The surface this nanobody covers is mostly helical, with a patch of aromatic and aliphatic side chains bordered by acidic residues and an arginine. It belongs to a YfcL family protein from Colwelliaceae.

Target sequence: MLLENVNTLEQLSQYFDSIVELENDDLLFASSYLRGFIEVAAVDFGDDEQPLSERLAQKVSEQLQIARSELNPNDQQIVSHFWQTLQPAFA

Starting nanobody sequence: QLQLVESGGGLVQAGGSMRLSCAASGSARVIWSGWHRQAPGKQRELVAAINAGGTYYDDSVKGRFTISRDNTKNTVYLQMNSLKVEDTAVYYCARGVIEGGSRATYWGQGTQVTVSS

Folding the sequences together gives this model.
């Protein structure tokens, strides 16, 4: 599944399912961590059919920043890099 | 600290089914939960995982195994159907957590699953 085809929250969920490799500990961690923040933030924006939006992405980024101290710098970088790769879908 | 206890393993005939359970006690910020297995002479491998939004499976078990959870019991399950002799292994539940600013993995003690032909 290609990121360019992801426009809704449900499609983003399918995208996550398509890219996670169980052998890749960093990816399993980063996707699992980020997915929790997206799911919580998305509650205020609609159901699973909601279009992904810049406002949703901004809320997720704000919550990640608030929580950043729970991760060491290396893990912060891994999560931040993965989150940055997803931003095109939230345009 | 988190403690994990597996149950439900044992002997089953090929083609049969079995459900493993992993109950947790204690507290930690859990990011993912999963099941690993280690067959004789092989390395431990992650076969299924679950997080806030999805479930993930190794190709060798896809369509036959189902991971699920019951948050009210703090328990994660592995339903194993259409079992094959090659599924014989010690199965370990695991949880990926954040503790003290770092990732950590907690492991159960393991439960033996033996699939006879």
């Amino acid at each position: 599944m290609l990121l360019e085809n992801v426009n809704t929250l449900e499609q983003l969920s399918q995208y996550f399912d398509s890219i996670v490799e169980l052998e890749n500990d960093d990816l399993l961690f980063a996707s699992s961590y980020l997915r929790g923040f997206i799911e919580v933030a998305a509650v205020d924006f609609g159901d699973d059919e909601q279009p992904l939006s810049e406002r949703l992405a901004q809320k997720v980024s704000e919550q990640l920043q608030i929580a950043r101290s729970e991760l060491n710098p290396n893990d912060q970088q891994i999560v931040s890099h993965f989150w940055q790769t997803l931003q095109p879908a939230f345009a | 600290q988190l403690q994990l206890v597996e149950s439900g393993g044992g002997l089953v005939q090929a083609g049969g089914s079995m459900r493993l359970s992993c109950a947790a006690s204690g507290s930690a910020r859990v990011i993912w939960s999963g099941w690993h297995r280690q067959a004789p002479g092989k390395q431990r491998e992650l076969v299924a995982a679950i997080n806030a939004g999805g479930t993930y499976y190794d190709d060798s078990v896809k369509g036959r195994f189902t991971i699920s959870r019951d948050n009210t019991k703090n328990t994660v399950y592995l339903q194993m159907n259409s079992l094959k002799v090659e599924d014989t292994a010690v199965y370990y539940c695991a949880r990926g957590v954040i503790e003290g600013g770092s990732r950590a993995t907690y492991w159960g003690q393991g439960t033996q699953v033996t699939v006879s032909s």

All structures and outcomes here come from computation, and none has been measured in an experiment.

At the start, binder Ile31, Trp32 and Ile98 lie against the patch around target Leu28, Phe29 and Tyr33. Binder Arg29 and Arg103 pair with acidic side chains, while CDR2 covers target Asp17, Val20, Ser32 and Arg35. Each variant is made from the best design so far, called the template, and is compared with it.

## Positions 32 and 103

What happens when W32E and R103Y are made together? The pair is predicted to be strongly deleterious. In the template, binder Trp32 rests on target Leu28, and binder Arg103 forms salt bridges with target Asp26 and Asp75 while lying against Phe29. The variant cannot be placed reliably on the target. Losing either the ring or the positive charge could be responsible, and the starting design remains the template.

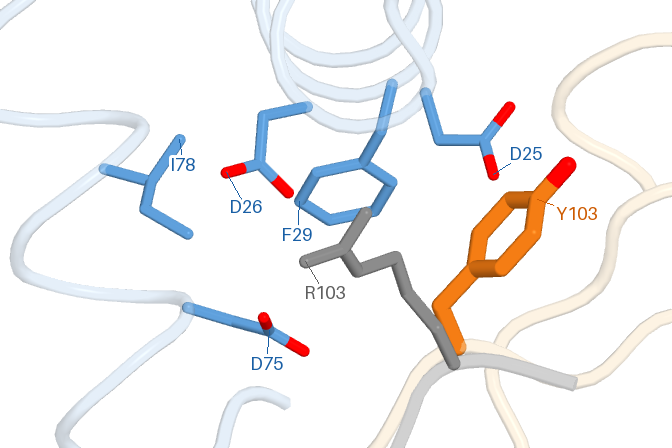
R103Y overlaid on the template pose, with the old side chain gray, the new one orange, and target residues including Asp26, Phe29 and Asp75 blue. These views use one predicted model apiece and draw its polar contacts as dashes; some don't hold up in repeat predictions, and the text doesn't count them.

## Positions 55 and 56

How does the binder respond to T55P with Y56L? Predicted affinity increases, and both mutations enter the template. Binder Pro55 only grazes target Asp17, as the threonine does. Binder Leu56 keeps the tyrosine's packing against target Asp17 and Val20 but gives up Leu22 and the hydrogen bond to Arg35. These contacts do not explain the gain. Proline may stiffen the loop or leucine may fit more easily, but neither is tested alone.

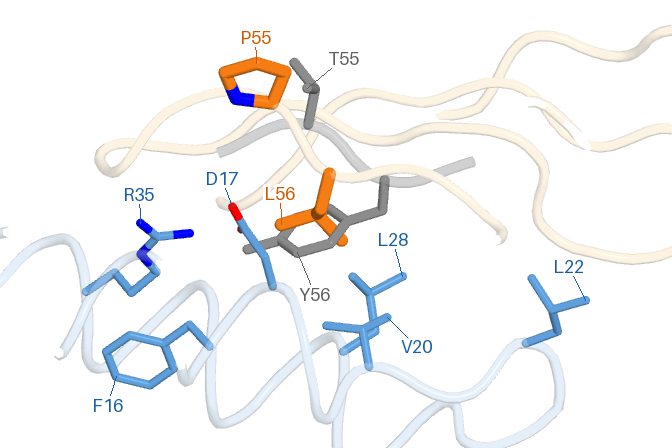
T55P and Y56L beside target Phe16, Asp17, Val20, Leu22 and Arg35.

## Positions 32 and 102

What follows from W32Y and S102Y? The calculation strongly disfavors them. Binder Trp32 now lies against target Leu28 and Ser32, while binder Ser102 just brushes target Glu70 and Asn72. No dependable binding mode emerges for the variant. Tyrosine may fill the tryptophan's space poorly, or a ring may crowd the tip of CDR3.

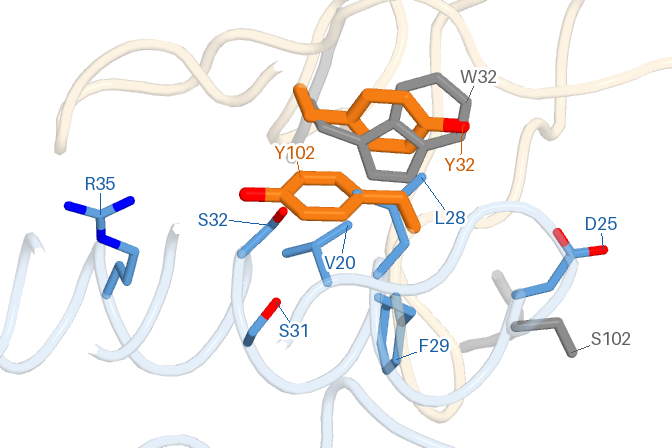
W32Y and S102Y on the template pose, with target Leu28, Phe29 and Ser32.

## Positions 32 and 101

How does W32I fare alongside G101K? This variant is expected to reduce affinity greatly, and its position on the target is uncertain. It replaces the binder ring that covers target Leu28 and Ser32, and also binder Gly101, whose backbone hydrogen-bonds to that of target Asn72. The two effects cannot be separated here.

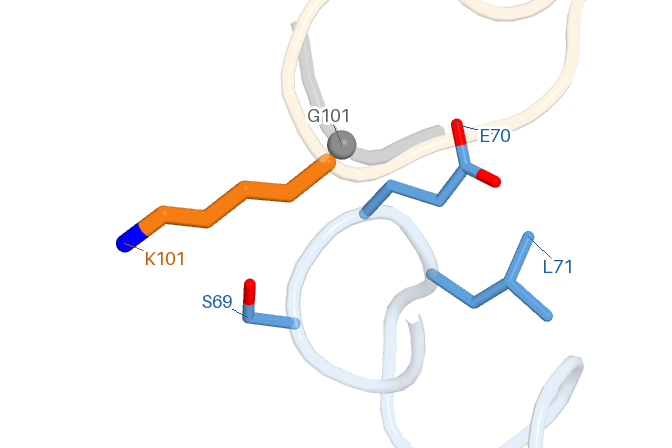
G101K on the template pose, near target Ser69, Glu70 and Leu71.

## Positions 31 and 98

What do I31H and I98D do? Predicted affinity decreases sharply, with no trustworthy model of the complex. Both binder isoleucines pack against target Phe29 and Tyr33, with Ile31 also reaching target Ser32 and Ile98 reaching target Glu70 and Leu71. Polar replacements probably suit this greasy patch badly, since burying them costs their contact with water. The aspartate would also sit near the target's acidic Glu70.

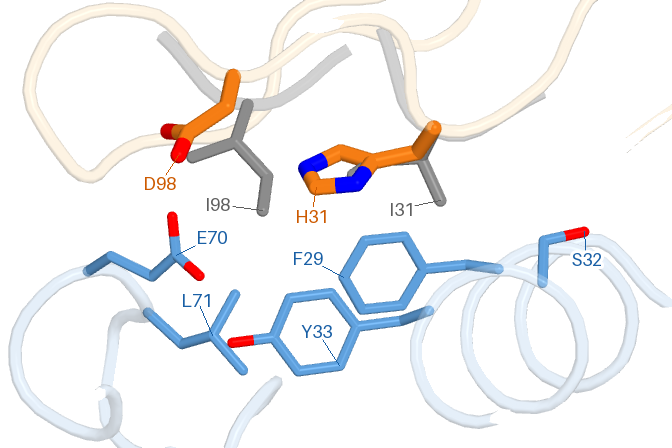
I31H and I98D on the template pose, facing target Phe29, Tyr33, Glu70 and Leu71.

## Glutamate at position 29

What is the effect of R29E alone? It is predicted to be highly deleterious. Binder Arg29 lies along target Glu70 and forms a salt bridge with it, whereas the variant has no well-defined placement. Reversing the charge likely turns that attraction into repulsion.

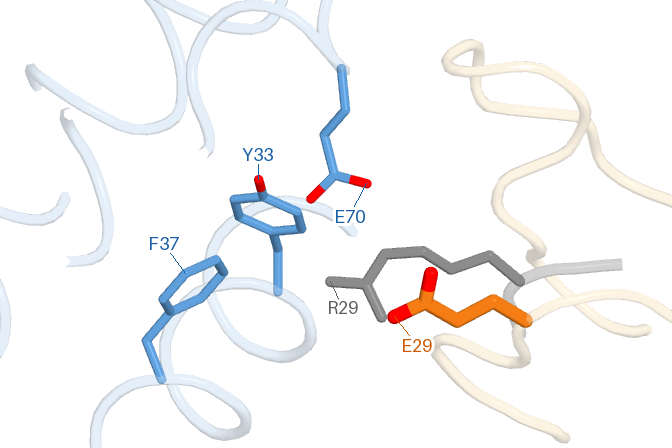
R29E on the template pose, with target Tyr33, Phe37 and Glu70.

## Tyrosine at position 29

And what about R29Y? It is disfavored by the calculation, though less severely than glutamate. Binder Tyr29 hydrogen-bonds to target Glu70, but the arginine's salt bridge and packing are gone, and binder Ile98 also loses its contact with that glutamate. The order of arginine, then tyrosine, then glutamate suggests that a neutral donor only partly replaces a positive charge. The template keeps Arg29.

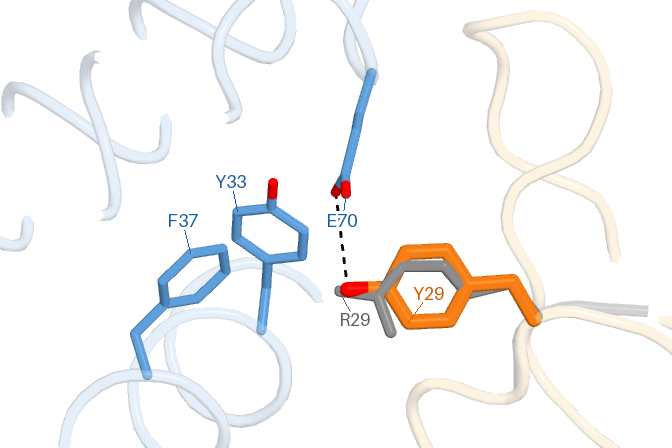
R29Y beside target Tyr33, Phe37 and Glu70.

## Positions 28 and 105

How do A28G and T105I affect the design? They are expected to reduce affinity substantially. Neither binder residue has a consistent target contact in the template, yet the variant cannot be positioned with confidence. The contacts offer no explanation, although an indirect effect on loop shape is possible.

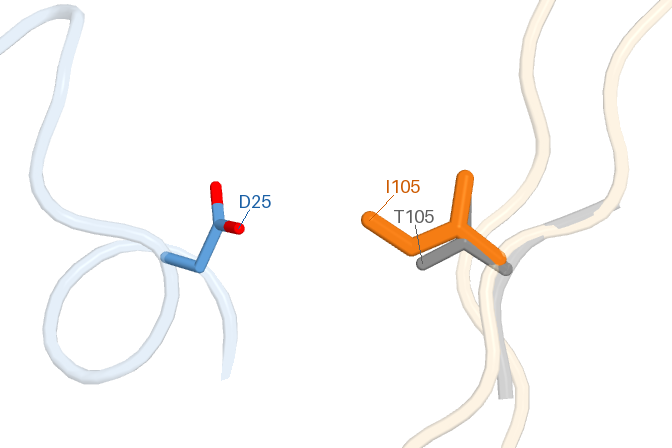
T105I on the template pose, with target Asp25.

## Lysine at position 101

What does G101K do by itself? It brings a large decrease in predicted affinity. The backbone hydrogen bond to target Asn72 disappears, and binder Lys101 only skims target Asp25 and Leu28. Binder Arg103 also stops packing against target Asp75. Glycine can adopt backbone angles that are costly for other residues, so the lysine may reshape CDR3. This mutation alone could account for the earlier result with W32I.

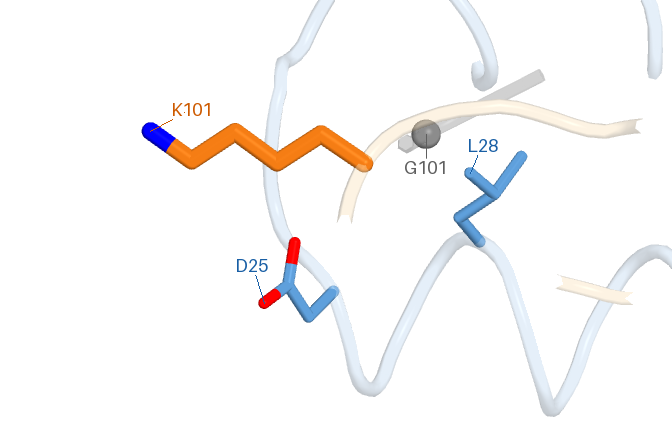
G101K near target Asp25 and Leu28, with the template overlaid on the variant's pose.

## Positions 53 and 101

What comes of combining G53A with G101L? The combination is heavily disfavored by the calculation, which finds no reliable arrangement for it. Both binder glycines hydrogen-bond through their backbones, Gly53 to target Arg35 and Gly101 to target Asn72. A side chain at either position might prevent that close approach.

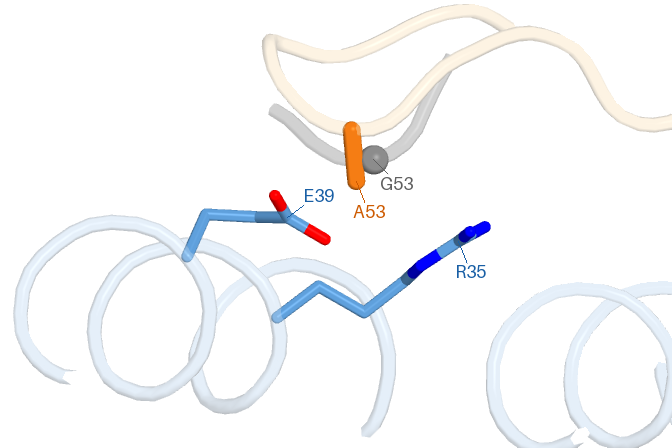
G53A on the template pose, beside target Arg35 and Glu39.

## Positions 55 and 103

Where do P55T and R103F leave the binder? Predicted affinity falls steeply, and the binding mode is unresolved. Binder Arg103 packs against target Phe29, forms salt bridges with Asp26 and Asp75, and in this template hydrogen-bonds to the backbone of target Asp25. Phenylalanine could offer packing but none of those polar interactions. Undoing binder Pro55, near target Asp17, may contribute too.

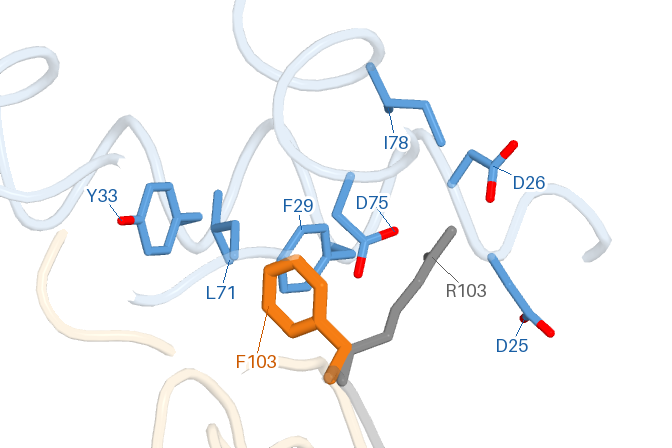
R103F on the template pose, among target Asp25, Asp26, Phe29 and Asp75.

## Positions 28 and 104

What if A28G is paired with A104K? The result is predicted to be very deleterious, with no convincing placement. Neither binder alanine steadily touches the target, so contacts leave the loss unexplained. A28G also appears in the T105I variant, which hints that glycine loosens CDR1, but it is never tested alone.

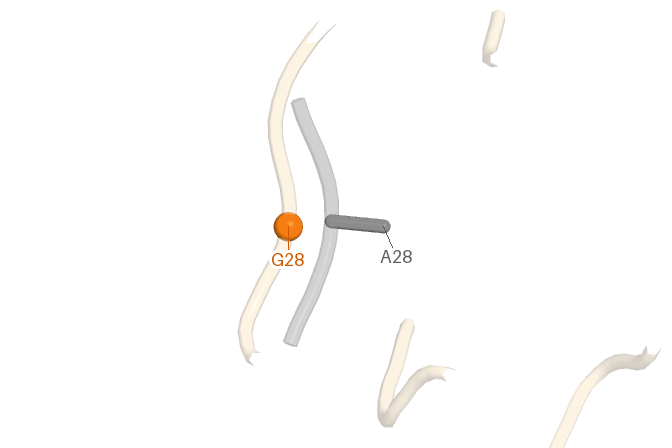
A28G on the template pose, with no target residue close enough to draw.

## Alanine at 55, aspartate at 56

How does the design fare with P55A and L56D? The calculation disfavors it by a wide margin. Binder Leu56 packs against target Asp17 and Val20, whereas Asp56 finds no lasting partner. The binder shifts, leaving its Ala55 grazing target Val40. Binder Arg29 loses its packing against target Glu70, and binder Arg103 loses its packing against target Asp26 and its hydrogen bond to Asp25. Repulsion between the new aspartate and target Asp17 is one plausible trigger.

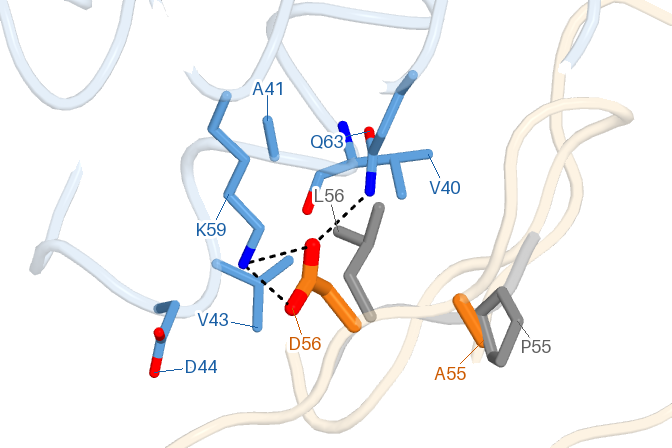
P55A and L56D near target Val40, Val43 and Asp44, with the template overlaid on the variant's pose.

## Threonine at 55, asparagine at 56

What about P55T with L56N? A large reduction in affinity is expected, and the complex cannot be modelled with any certainty. Asparagine is close to leucine in size but polar, so it probably makes a poorer partner for target Val20 even without a charge. Binder Pro55 is lost as well, leaving the cause open.

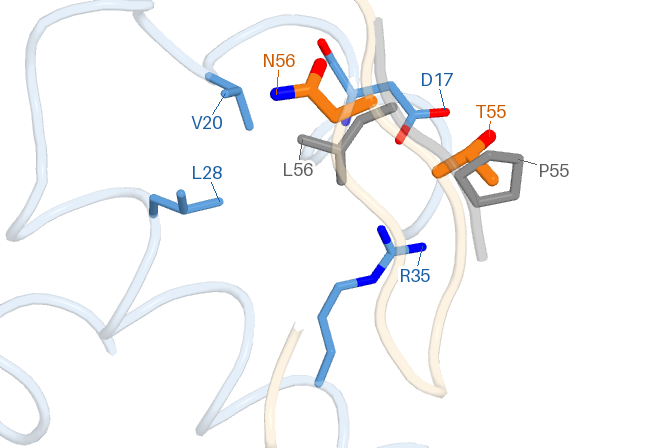
P55T and L56N on the template pose, with target Asp17, Val20, Leu28 and Arg35.

## Positions 55 and 101

What results from P55L and G101A? Predicted affinity decreases greatly, and no clear binding mode remains. Binder Pro55 has only a glancing contact with target Asp17, while binder Gly101 bonds to the backbone of target Asn72. Even a methyl group may disturb that turn, although the loss of proline could also matter.

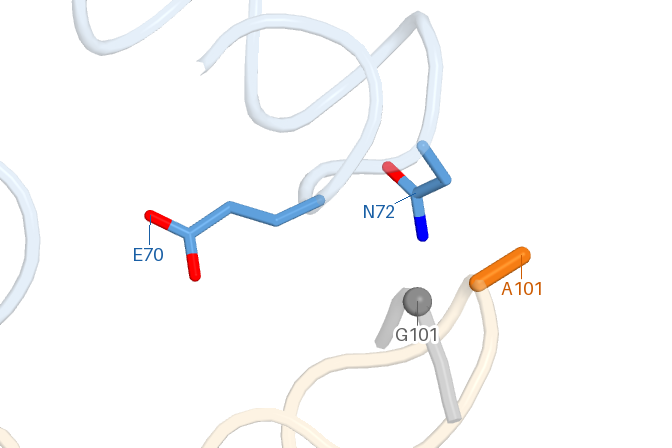
G101A on the template pose, beside target Glu70 and Asn72.

## Positions 32 and 52

How do W32T and A52R work out together? They are predicted to be strongly deleterious. Binder Ala52 scarcely reaches target Arg35, Gly36 and Glu39, whereas Arg52 packs against Gly36 and gains a salt bridge with Glu39. Binder Thr32, however, loses target Leu28 and only brushes Ser32, and binder Arg103 loses its hydrogen bond to target Asp25 and its packing against Asp26. The new salt bridge apparently cannot offset these losses, and neither mutation is kept.

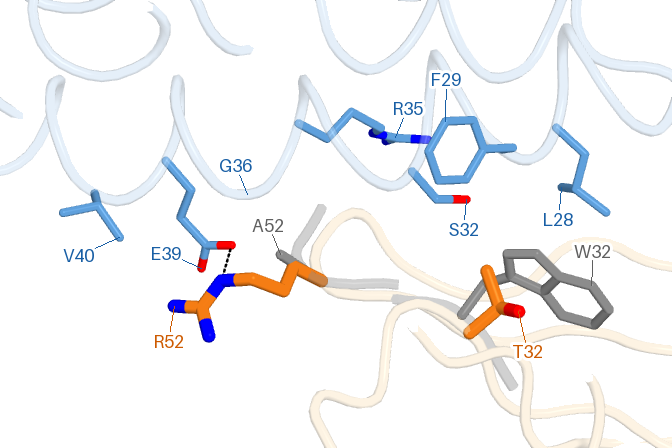
W32T and A52R with target Leu28, Ser32, Gly36 and Glu39.

## Aspartate at position 51

What does N51D change? It is expected to enhance affinity, and it joins T55P and Y56L in the template. Binder Asp51 retains the asparagine's hydrogen bond and packing with target Ser32, and adds packing and a salt bridge with target Arg35. Elsewhere, target Asp17 gains a hydrogen bond from the backbone of binder Tyr57 and a salt bridge with binder Lys62. The likely advantage is that aspartate supplies a complementary charge with almost no change in shape.

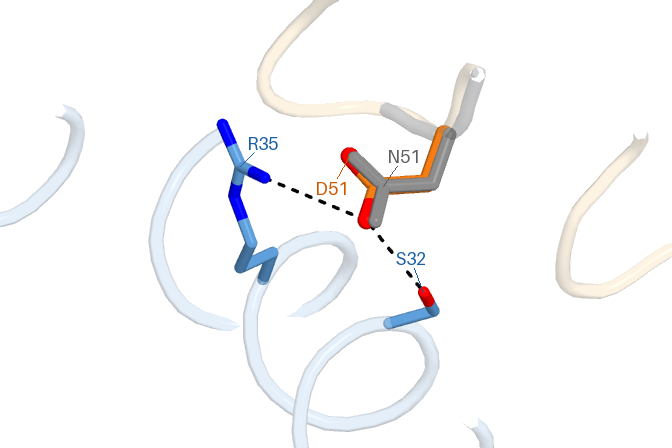
N51D beside target Ser32 and Arg35.

## Positions 54 and 103

How does this template take G54M and R103E? The calculation strongly disfavors the variant and cannot settle on its placement. Binder Gly54 is only lightly in touch with target Arg35, but binder Arg103 pairs with target Asp26 and Asp75. Those acids would probably repel a glutamate, and the methionine may add a cost of its own.

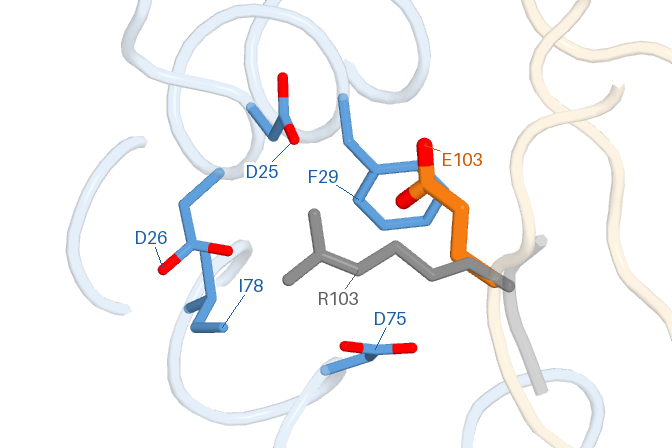
R103E on the template pose, among target Asp25, Asp26, Phe29 and Asp75.

## Glutamate at position 101

What happens with G101E? Predicted affinity drops far below that of the template, which stays unchanged. Binder Gly101 makes its backbone hydrogen bond with target Asn72, while the variant yields no credible complex. Lysine and glutamate are each strongly disfavored here on their own, so bulk or backbone geometry is a likelier cause than the sign of the charge.

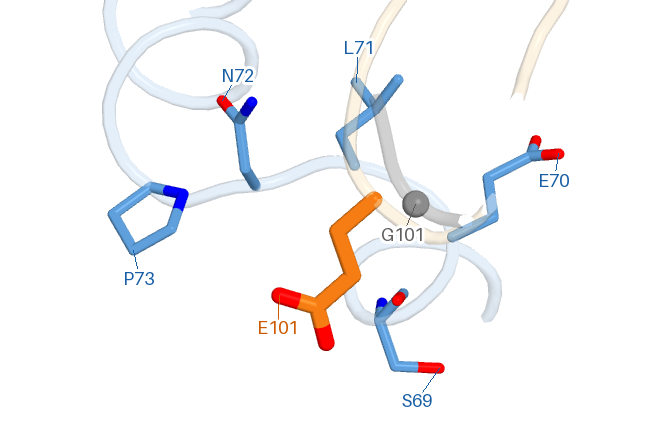
G101E on the template pose, near target Glu70, Leu71, Asn72 and Pro73.

## The resulting design

The best design carries T55P, Y56L and N51D. The calculation favors it greatly over the starting nanobody and models its interface with confidence.

Final sequence: QLQLVESGGGLVQAGGSMRLSCAASGSARVIWSGWHRQAPGKQRELVAAIDAGGPLYDDSVKGRFTISRDNTKNTVYLQMNSLKVEDTAVYYCARGVIEGGSRATYWGQGTQVTVSS

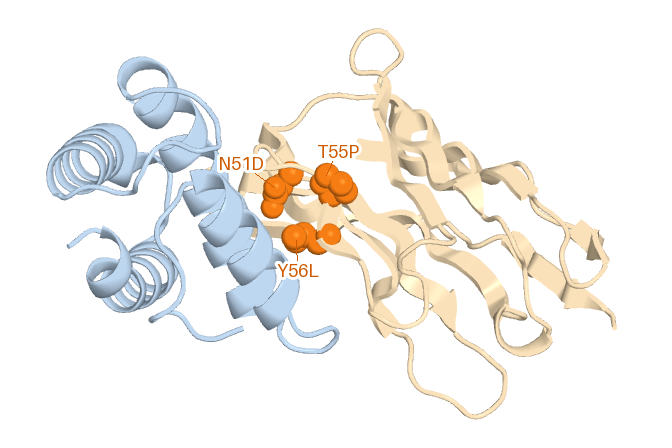
The whole final complex, with the target pale blue, the binder pale orange and the side chains that differ from the start as orange spheres.

## What does this target want from a binder?

The predictions favor a hydrophobic center, with binder Ile31 and Ile98 on target Phe29 and Tyr33, and binder Trp32 on target Leu28 and Ser32. They also favor binder Pro55 with Leu56, the leucine resting on target Phe16, Asp17 and Val20 in the final model. All of these positions change only in paired mutations, so their individual roles are inferred.

Around that center, the predictions favor complementary charges: binder Arg29 for target Glu70, binder Asp51 for target Arg35, and binder Arg103 for target Asp26 and Asp75. Single mutations support the first two directly. Glycine is preferred at binder position 101, where the backbone meets target Asn72, and possibly at position 53, next to target Arg35.

The predictions argue against acids facing the target's acids, polar or smaller residues in the hydrophobic center, and side chains at binder position 101. They also suggest caution with loop residues that have no steady target contact, and with a new salt bridge that comes alongside a loss of existing packing.